Biochemist: A tyrosine on a helix sits amid the site on our target, a Rho guanine nucleotide exchange factor from Thalictrum thalictroides.

The target sequence is: MASFNVSIQESSDPAGKKPQKDSSKNAPLDGNVVFLVFCREDPVSEEELRDYLSSTYGDVVEEIVMEEIDILRQEQPLYARVTFRSQATVDAIMDGNERIQFVINGKHVWARIYIPRE

The starting binder, a nanobody, is: QVQLQESGGGLVQAGSSLRLACAATGSNVRLHAMGWYRQAPGKQRGMVAIIIGDTLIYYADSVKGRFTISRDNAKNTVYLQMNSLKPEDTATYYCHALVRSLIGGIVVHKLYWGQGTQVTVSS

Modelled complex:
Amino acid sequence: MASFNVSIQESSDPAGKKPQKDSSKNAPLDGNVVFLVFCREDPVSEEELRDYLSSTYGDVVEEIVMEEIDILRQEQPLYARVTFRSQATVDAIMDGNERIQFVINGKHVWARIYIPRE
Amino acid sequence: QVQLQESGGGLVQAGSSLRLACAATGSNVRLHAMGWYRQAPGKQRGMVAIIIGDTLIYYADSVKGRFTISRDNAKNTVYLQMNSLKPEDTATYYCHALVRSLIGGIVVHKLYWGQGTQVTVSS
């Protein structure tokens, strides 16, 4: 039987079990989310993003959230948020830069650390 | 303007070792990520190992414990030490590198591939 509960009883308590996830409206998000911005003329699909990131960096993506669009108006997403499995990956990708540009299938995509508070 | 040159492939017996090298050449080459992919005839190209920056390393499950990736930043070279080779490791091995460029004050990451080097492992 694994003693998984031992990690819960460690002497150094984390700040609450999971309450900060739902109430983090005033806290900065983890540094493992990157905001991507596309050119209107060169939209990039979720599939293209996932293929590029996996072929470039390996299995590093936890989640991709594309801009919500009005499909009845035939809009295309102009940005996305990518959650990486680890902040180490984001730190390595950004390498101290405020923003960088990827070239994905010949399309230029801006990237920066995502900060969810306005 | 950036070229990747692989070396170190060959024909060896199962259980042997090989060391692949991939050197990046060109003006003002700054490598951000480097790695190795392989492709057997009639199969898709698959990831073998990737190093991002100096320390973040990923391996395919099929090579963990047998292959080791490393890099020499002074020479812009990535290495793949392949131990305990098996016939199923037979493939063309391709180097890839993500090159960091500064273009008009903008940091741009661009992906380059090498021409490939053949590794053949006989029973």
């Amino acid at each position: 039987m694994a003693s998984f509960n031992v990690s819960i009883q460690e002497s150094s308590d984390p700040a609450g079990k999971k309450p900060q996830k739902d109430s983090s409206k005033n806290a900065p998000l983890d540094g493992n989310v990157v905001f991507l911005v596309f050119c209107r003329e060169d939209p990039v699909s979720e599939e293209e993003l996932r293929d590029y990131l996996s072929s470039t960096y390996g299995d590093v993506v936890e989640e991709i959230v594309m801009e919500e669009i009005d499909i009845l108006r035939q809009e295309q997403p102009l940005y996305a948020r990518v959650t990486f499995r680890s902040q180490a990956t984001v730190d390595a990708i950004m390498d101290g830069n405020e923003r960088i540009q990827f070239v994905i299938n010949g399309k230029h995509v801006w990237a920066r650390i995502y900060i969810p508070r306005e | 303007q950036v070229q990747l040159q692989e070396s170190g492939g060959g024909l060896v017996q199962a259980g042997s070792s090989l060391r692949l090298a991939c050197a990046a050449t060109g003006s003002n080459v700054r490598l951000h990520a480097m790695g190795w992919y392989r492709q057997a005839p009639g199969k898709q190209r698959g990831m073998v190992a990737i190093i991002i920056g100096d320390t973040l390393i990923y391996y395919a499950d099929s090579v963990k414990g047998r292959f080791t990736i490393s890099r020499d930043n002074a020479k812009n070279t990535v290495y793949l030490q392949m131990n305990s080779l098996k016939p199923e490791d037979t493939a063309t091995y391709y180097c890839h590198a993500l090159v960091r460029s500064l273009i008009g004050g903008i940091v741009v990451h661009k992906l380059y591939w090498g021409q490939g080097t053949q590794v053949t492992v006989s029973s």

Structural biologist: All structures and binding effects here are computed, not measured. Numbering is sequential along each chain, without an antibody scheme. Initially, the binder's CDR1 and CDR2 loops meet the helices around that tyrosine, target Tyr57, while CDR3 pairs with a target strand at Gln101.

Biochemist: What does the binder swap His32Phe do to the strength of the complex?

Structural biologist: It is predicted to weaken it. In CDR1, His32 hydrogen-bonds to the backbone of target Ala92 and touches Ile93 and Asp95. The candidate has no reliable pose, but phenylalanine's ring cannot make that bond, which may explain the loss. The starting design remains our baseline.

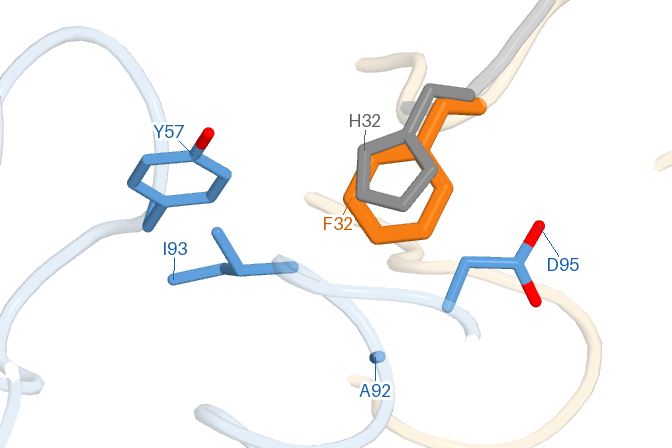
His32Phe is shown near Tyr57, Ala92, Ile93 and Asp95, with the old side chain gray, the new one orange and these target residues blue. These views use one predicted model apiece and draw its polar contacts as dashes; some don't hold up in repeat predictions, and the text doesn't count them.

Biochemist: Would Leu56Val/Tyr58Phe/Leu98Tyr make the binder better?

Structural biologist: Probably not; it looks worse in the prediction. In CDR2, Leu56 touches target Ala88 and Thr89, while Tyr58 meets target Val60 and hydrogen-bonds to Thr89. CDR3's Leu98 rests against target Thr56 and Tyr57. Crowding at 98 is conceivable, but with simultaneous swaps and no dependable pose, I can't assign blame.

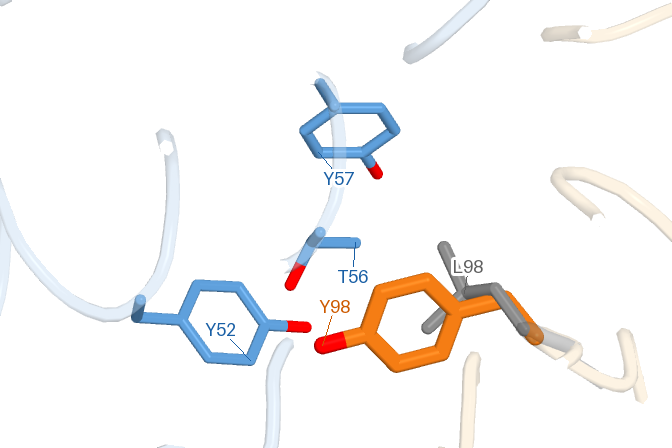
Leu98Tyr is overlaid on the earlier pose, beside target Tyr52, Thr56 and Tyr57.

Biochemist: Does the Lys110Glu candidate bind more tightly than the baseline?

Structural biologist: Yes, it is predicted to, and it becomes the baseline. Lys110 in CDR3 has no persistent contact, whereas glutamate lies against target Val103. No salt bridge appears, so the contacts don't explain what reversing the charge contributes.

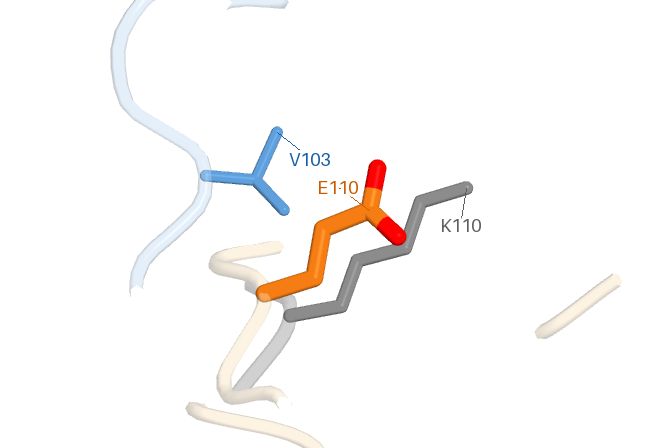
Lys110Glu appears beside target Val103.

Biochemist: Against that baseline, does Leu56Val/Ile106Thr/His109Leu improve binding?

Structural biologist: Yes, predicted binding improves greatly, and all three swaps carry forward. Binder Val56 keeps target Ala88 and adds Ala92. In CDR3, Thr106 touches target Trp110 as isoleucine does. Binder Leu109 retains the backbone hydrogen bonds to target Gln101 and Val103 and the contact with Phe102, but gives up Ile100.

Elsewhere, binder Ile52 gains target Ile93, and binder His32 leaves target Ala92 and Asp95 to touch and hydrogen-bond to Tyr57. Leucine may suit the greasy Phe102 better than polar histidine does, but no single swap can take the credit.

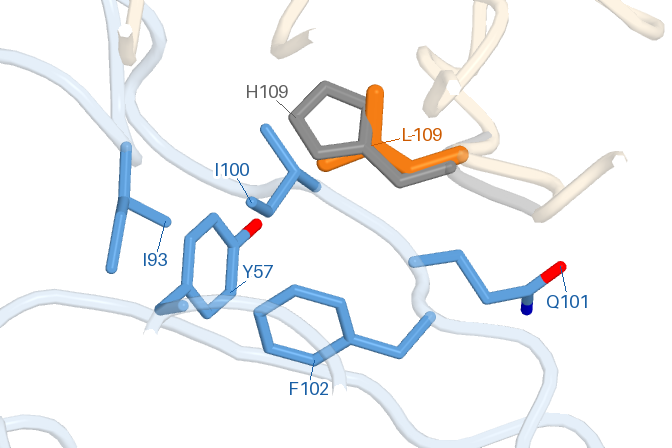
His109Leu is drawn with target residues including Ile100, Gln101 and Phe102.

Biochemist: How does Tyr58Trp affect the strength of the complex?

Structural biologist: It strengthens it in the model, giving a new baseline. The larger ring forfeits the hydrogen bond to target Thr89 but spreads along the target loop, covering Gly58 and Asp59 as well as Val60. Binder Met47, in the framework, gains target Thr56 and Tyr57, and binder Ile57 gains Thr89. Meanwhile, binder Val56 loses its alanine contacts and His32 its packing against target Tyr57. The tyrosine hydroxyl seems dispensable, and the gain may owe something to this wider resettling.

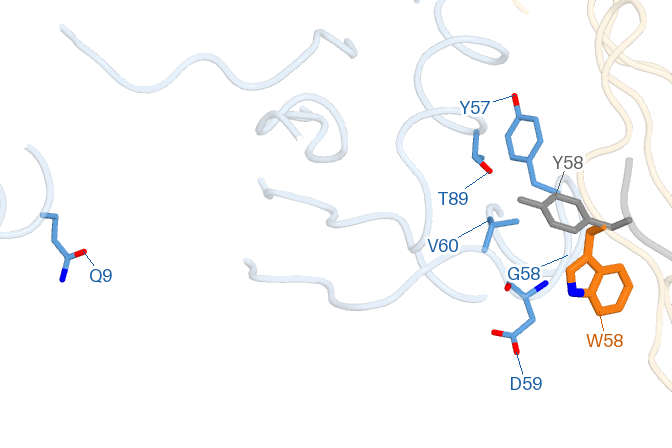
Tyr58Trp is shown with target Gly58, Asp59, Val60 and Thr89.

Biochemist: Would Leu98Asn make a better binder?

Structural biologist: Probably not; its computed binding is weaker. Asparagine still touches target Thr56 but trades packing against Tyr57 for a hydrogen bond to it. Binder His32 loses its own bond to that tyrosine, and other contacts reshuffle. I infer that nonpolar cover is worth more here than an amide, which must shed water to bind.

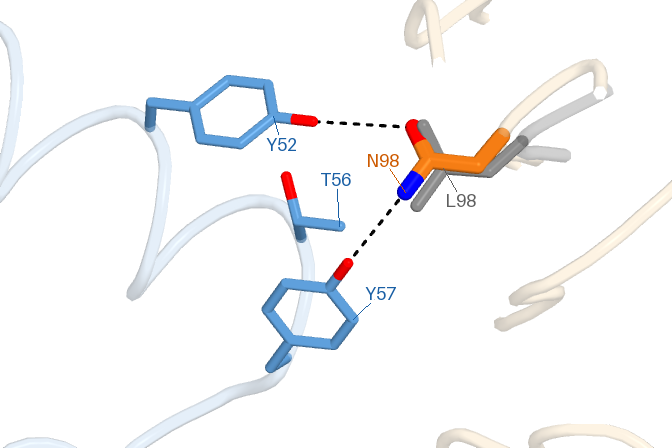
Leu98Asn appears with target Tyr52, Thr56 and Tyr57.

Biochemist: Does Ile50Tyr/Leu109Arg/Glu110Tyr hold the target more tightly than the baseline?

Structural biologist: No; predicted binding is far weaker. In the baseline, binder Ile50 meets target Tyr57, binder Leu109 meets Phe102, and binder Glu110 only grazes Val103. Bulky rings and a charged arginine could disrupt those nonpolar contacts, but the candidate can't be placed reliably, and the effects can't be separated.

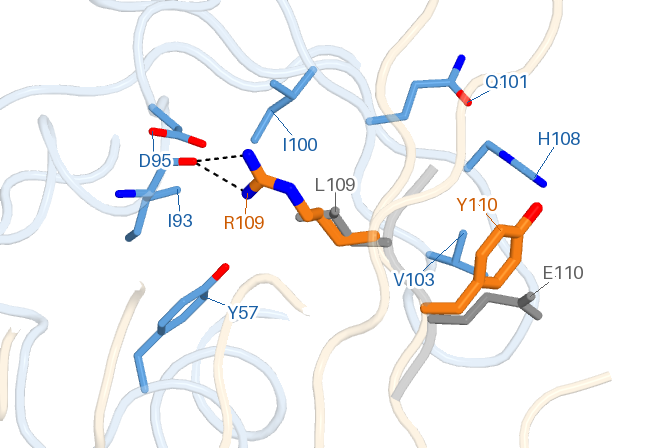
Leu109Arg/Glu110Tyr is drawn with target residues including Ile100, Gln101 and Val103.

Biochemist: What does His96Leu do to the complex?

Structural biologist: It weakens it sharply in the prediction. His96 in CDR3 hydrogen-bonds to the backbone of target Thr56. Leucine's side chain cannot, and it finds no lasting contact. The pose shifts, with binder Thr106 picking up target Gln101, which suggests that the histidine helps set the binder's orientation.

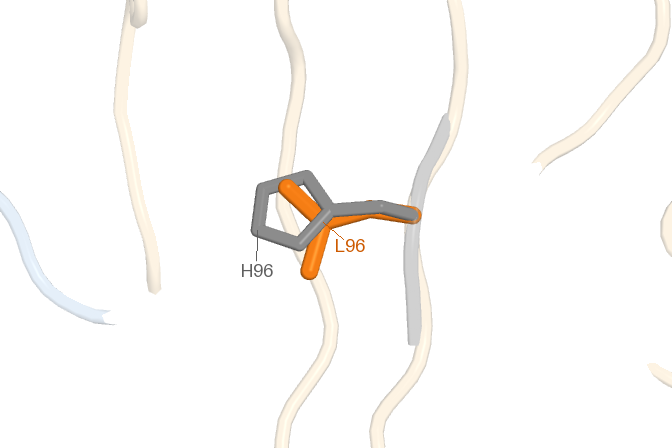
His96Leu is shown with the old binder laid onto the new pose and no target residue near enough to draw.

Biochemist: Would His96Thr/Val107Ser/Val108Leu be an improvement?

Structural biologist: Probably not; it is predicted to be far worse. Besides replacing His96, it alters the CDR3 stretch along the target strand. Binder Val107 touches target Ile100 and pairs backbones with Gln101, while binder Val108 leans on that glutamine. Threonine may be too short for histidine's bond, and serine too polar for Ile100, but with no trustworthy pose, both are guesses.

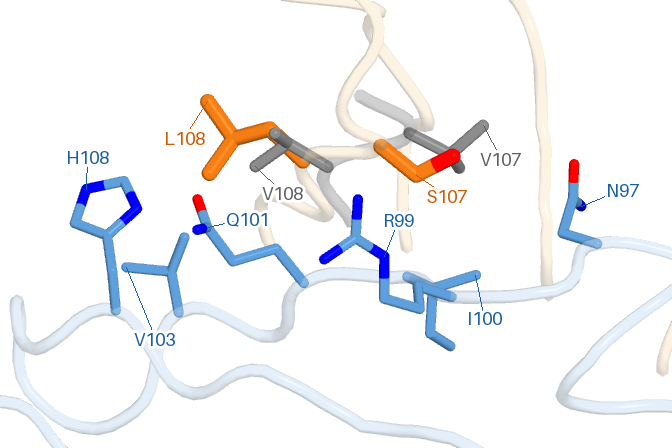
Val107Ser/Val108Leu is overlaid on the earlier pose, near target Ile100, Gln101 and Val103.

Biochemist: Does Val108Ile bind more tightly than the baseline?

Structural biologist: No, modelled binding is essentially unchanged, so valine stays. Both side chains are nonpolar and beta-branched, and both rest on target Gln101. The extra carbon finds no new partner.

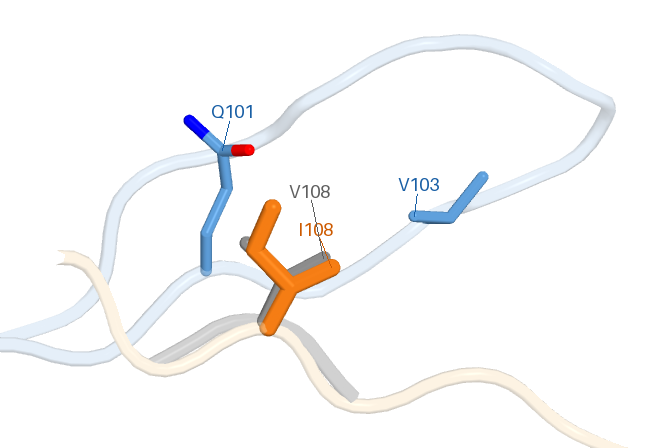
Val108Ile appears beside target Gln101 and Val103.

Biochemist: Compared with the baseline, is binding improved in His32Tyr/Glu110Ile/Leu111Thr?

Structural biologist: No, predicted binding declines steeply. Binder His32 hydrogen-bonds to target Tyr57 and touches Ile93, whereas binder Glu110 and Leu111 merely brush target Val103 and Thr56, respectively. No convincing pose emerges. Since phenylalanine also fares poorly at 32, I suspect the larger ring, though the other swaps may contribute.

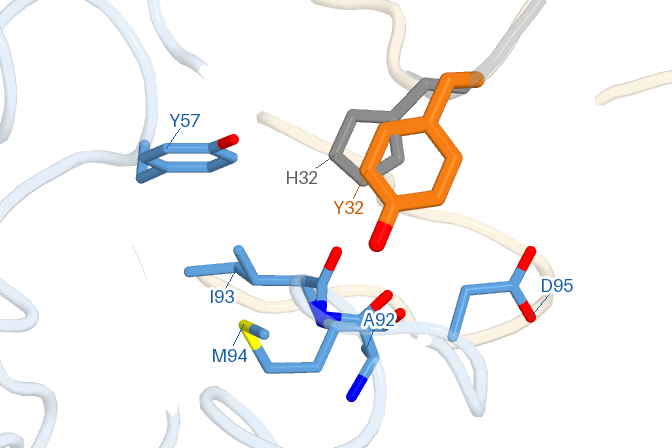
His32Tyr is overlaid on the earlier pose, near target Tyr57, Ala92, Ile93 and Asp95.

Biochemist: What does Trp58Leu do to the strength of the complex?

Structural biologist: Nothing notable is predicted, and tryptophan stays. Leucine gives up the broad loop contact and only skims target Tyr57 and Val60. The pose shifts: binder Met47 and Ile57 lose contacts, while binder Tyr37 hydrogen-bonds to the backbone of target Ser54 and binder Val56 regains Ala88. Those gains may compensate, so a large ring doesn't seem essential.

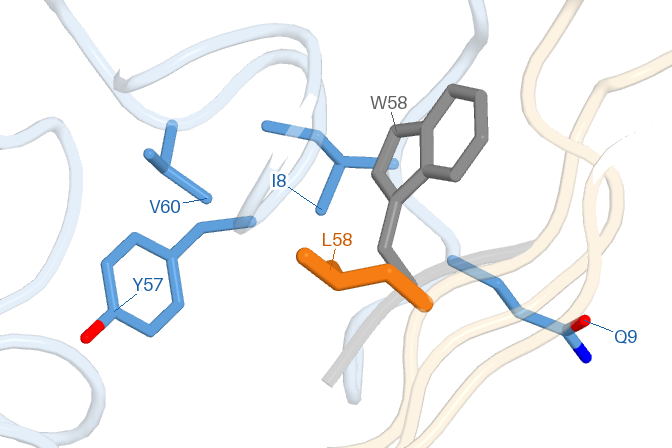
Trp58Leu is shown near target Tyr57 and Val60, with the old binder laid onto the new pose.

Biochemist: Would Thr106Asn make the binder better?

Structural biologist: Probably not; computed binding looks unchanged, so threonine stays. Asparagine lies against target Trp110, just as threonine and isoleucine do. That contact appears to accept varied side chains.

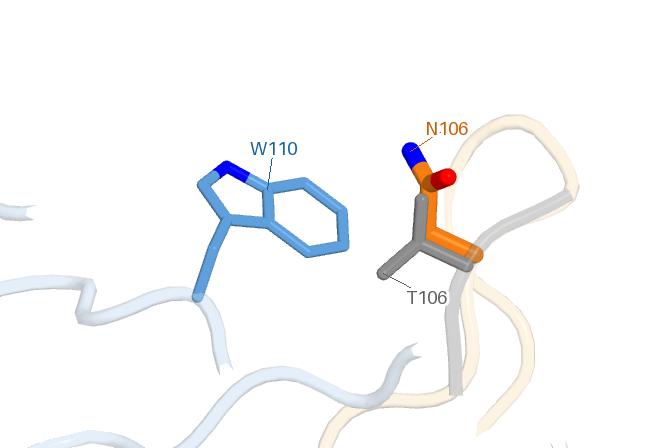
Thr106Asn is shown beside target Trp110, with the old binder laid onto the new pose.

Biochemist: Does Ile52Gly give tighter binding than the baseline?

Structural biologist: No; binding is expected to be weaker. Ile52 in CDR2 spans target Tyr57, Ala92 and Ile93, and glycine has no side chain to fill that space. Binder His32 gains a hydrogen bond to the backbone of target Ile93, and binder Ile57 reaches Ala92, but apparently neither replaces the lost hydrophobic packing.

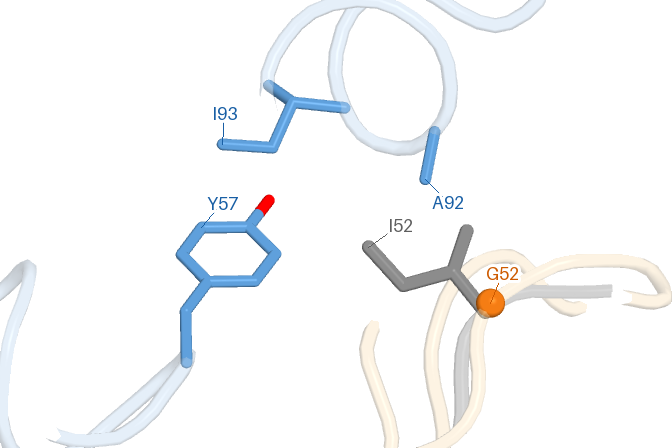
Ile52Gly appears with target Tyr57, Ala92 and Ile93.

Biochemist: Relative to the baseline, does Val108Ser improve binding?

Structural biologist: No, predicted binding falls a long way. Serine replaces valine's packing against target Gln101 with a hydrogen bond. Binder Arg100 even gains a salt bridge to target Asp95, and binder Thr106 touches target Ile100, so the contacts alone don't explain so large a drop. As isoleucine is tolerated, the position may need nonpolar bulk, or the preference of beta-branched residues for a strand shape.

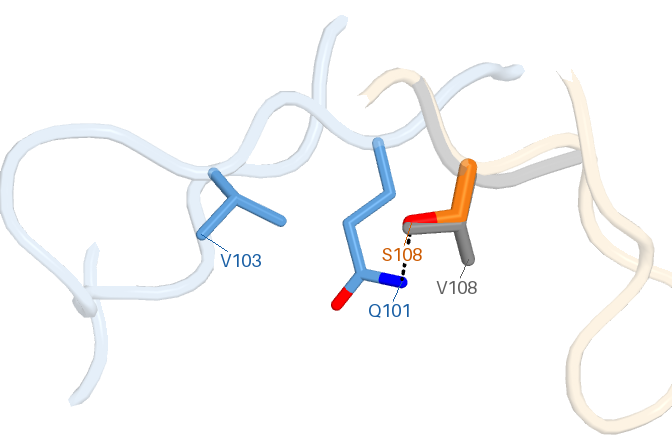
Val108Ser is drawn beside target Gln101 and Val103.

Biochemist: Which design comes out best overall?

Structural biologist: The one carrying Leu56Val/Tyr58Trp/Ile106Thr/His109Leu/Lys110Glu. It is predicted to bind far better than the start, with a confidently modelled interface.

Its sequence is: QVQLQESGGGLVQAGSSLRLACAATGSNVRLHAMGWYRQAPGKQRGMVAIIIGDTVIWYADSVKGRFTISRDNAKNTVYLQMNSLKPEDTATYYCHALVRSLIGGTVVLELYWGQGTQVTVSS

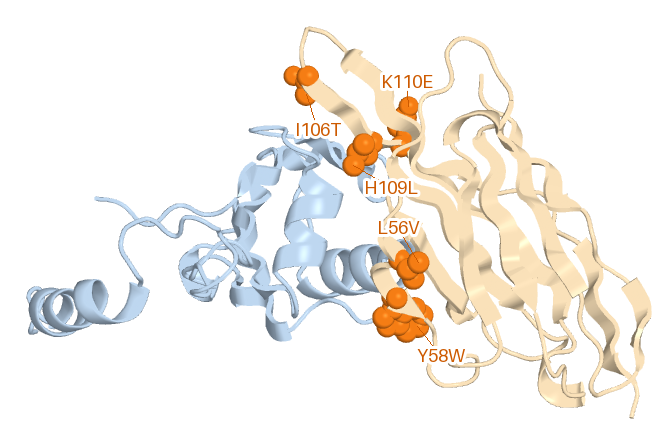
The whole final complex shows the target in pale blue, the binder in pale orange and the side chains that differ from the start as orange spheres.

Biochemist: So what does this target want from a binder?

Structural biologist: The predictions favor nonpolar side chains around target Tyr57, supplied by binder Met47, Ile50, Ile52 and Leu98. Beside them, they favor histidines at binder 32 and 96, hydrogen-bonding to target Tyr57 and the Thr56 backbone. Along the target strand from Ile100 to Val103, they favor backbone pairing through binder Val107 and Leu109, with valine or isoleucine between them.

Binder position 58 takes tryptophan or leucine, 106 takes threonine or asparagine, and 110 does better with glutamate than lysine. The predictions argue against phenylalanine at 32, leucine at 96, stripping the side chain from 52, and small polar residues at 98 or 108, even when those offer a new hydrogen bond.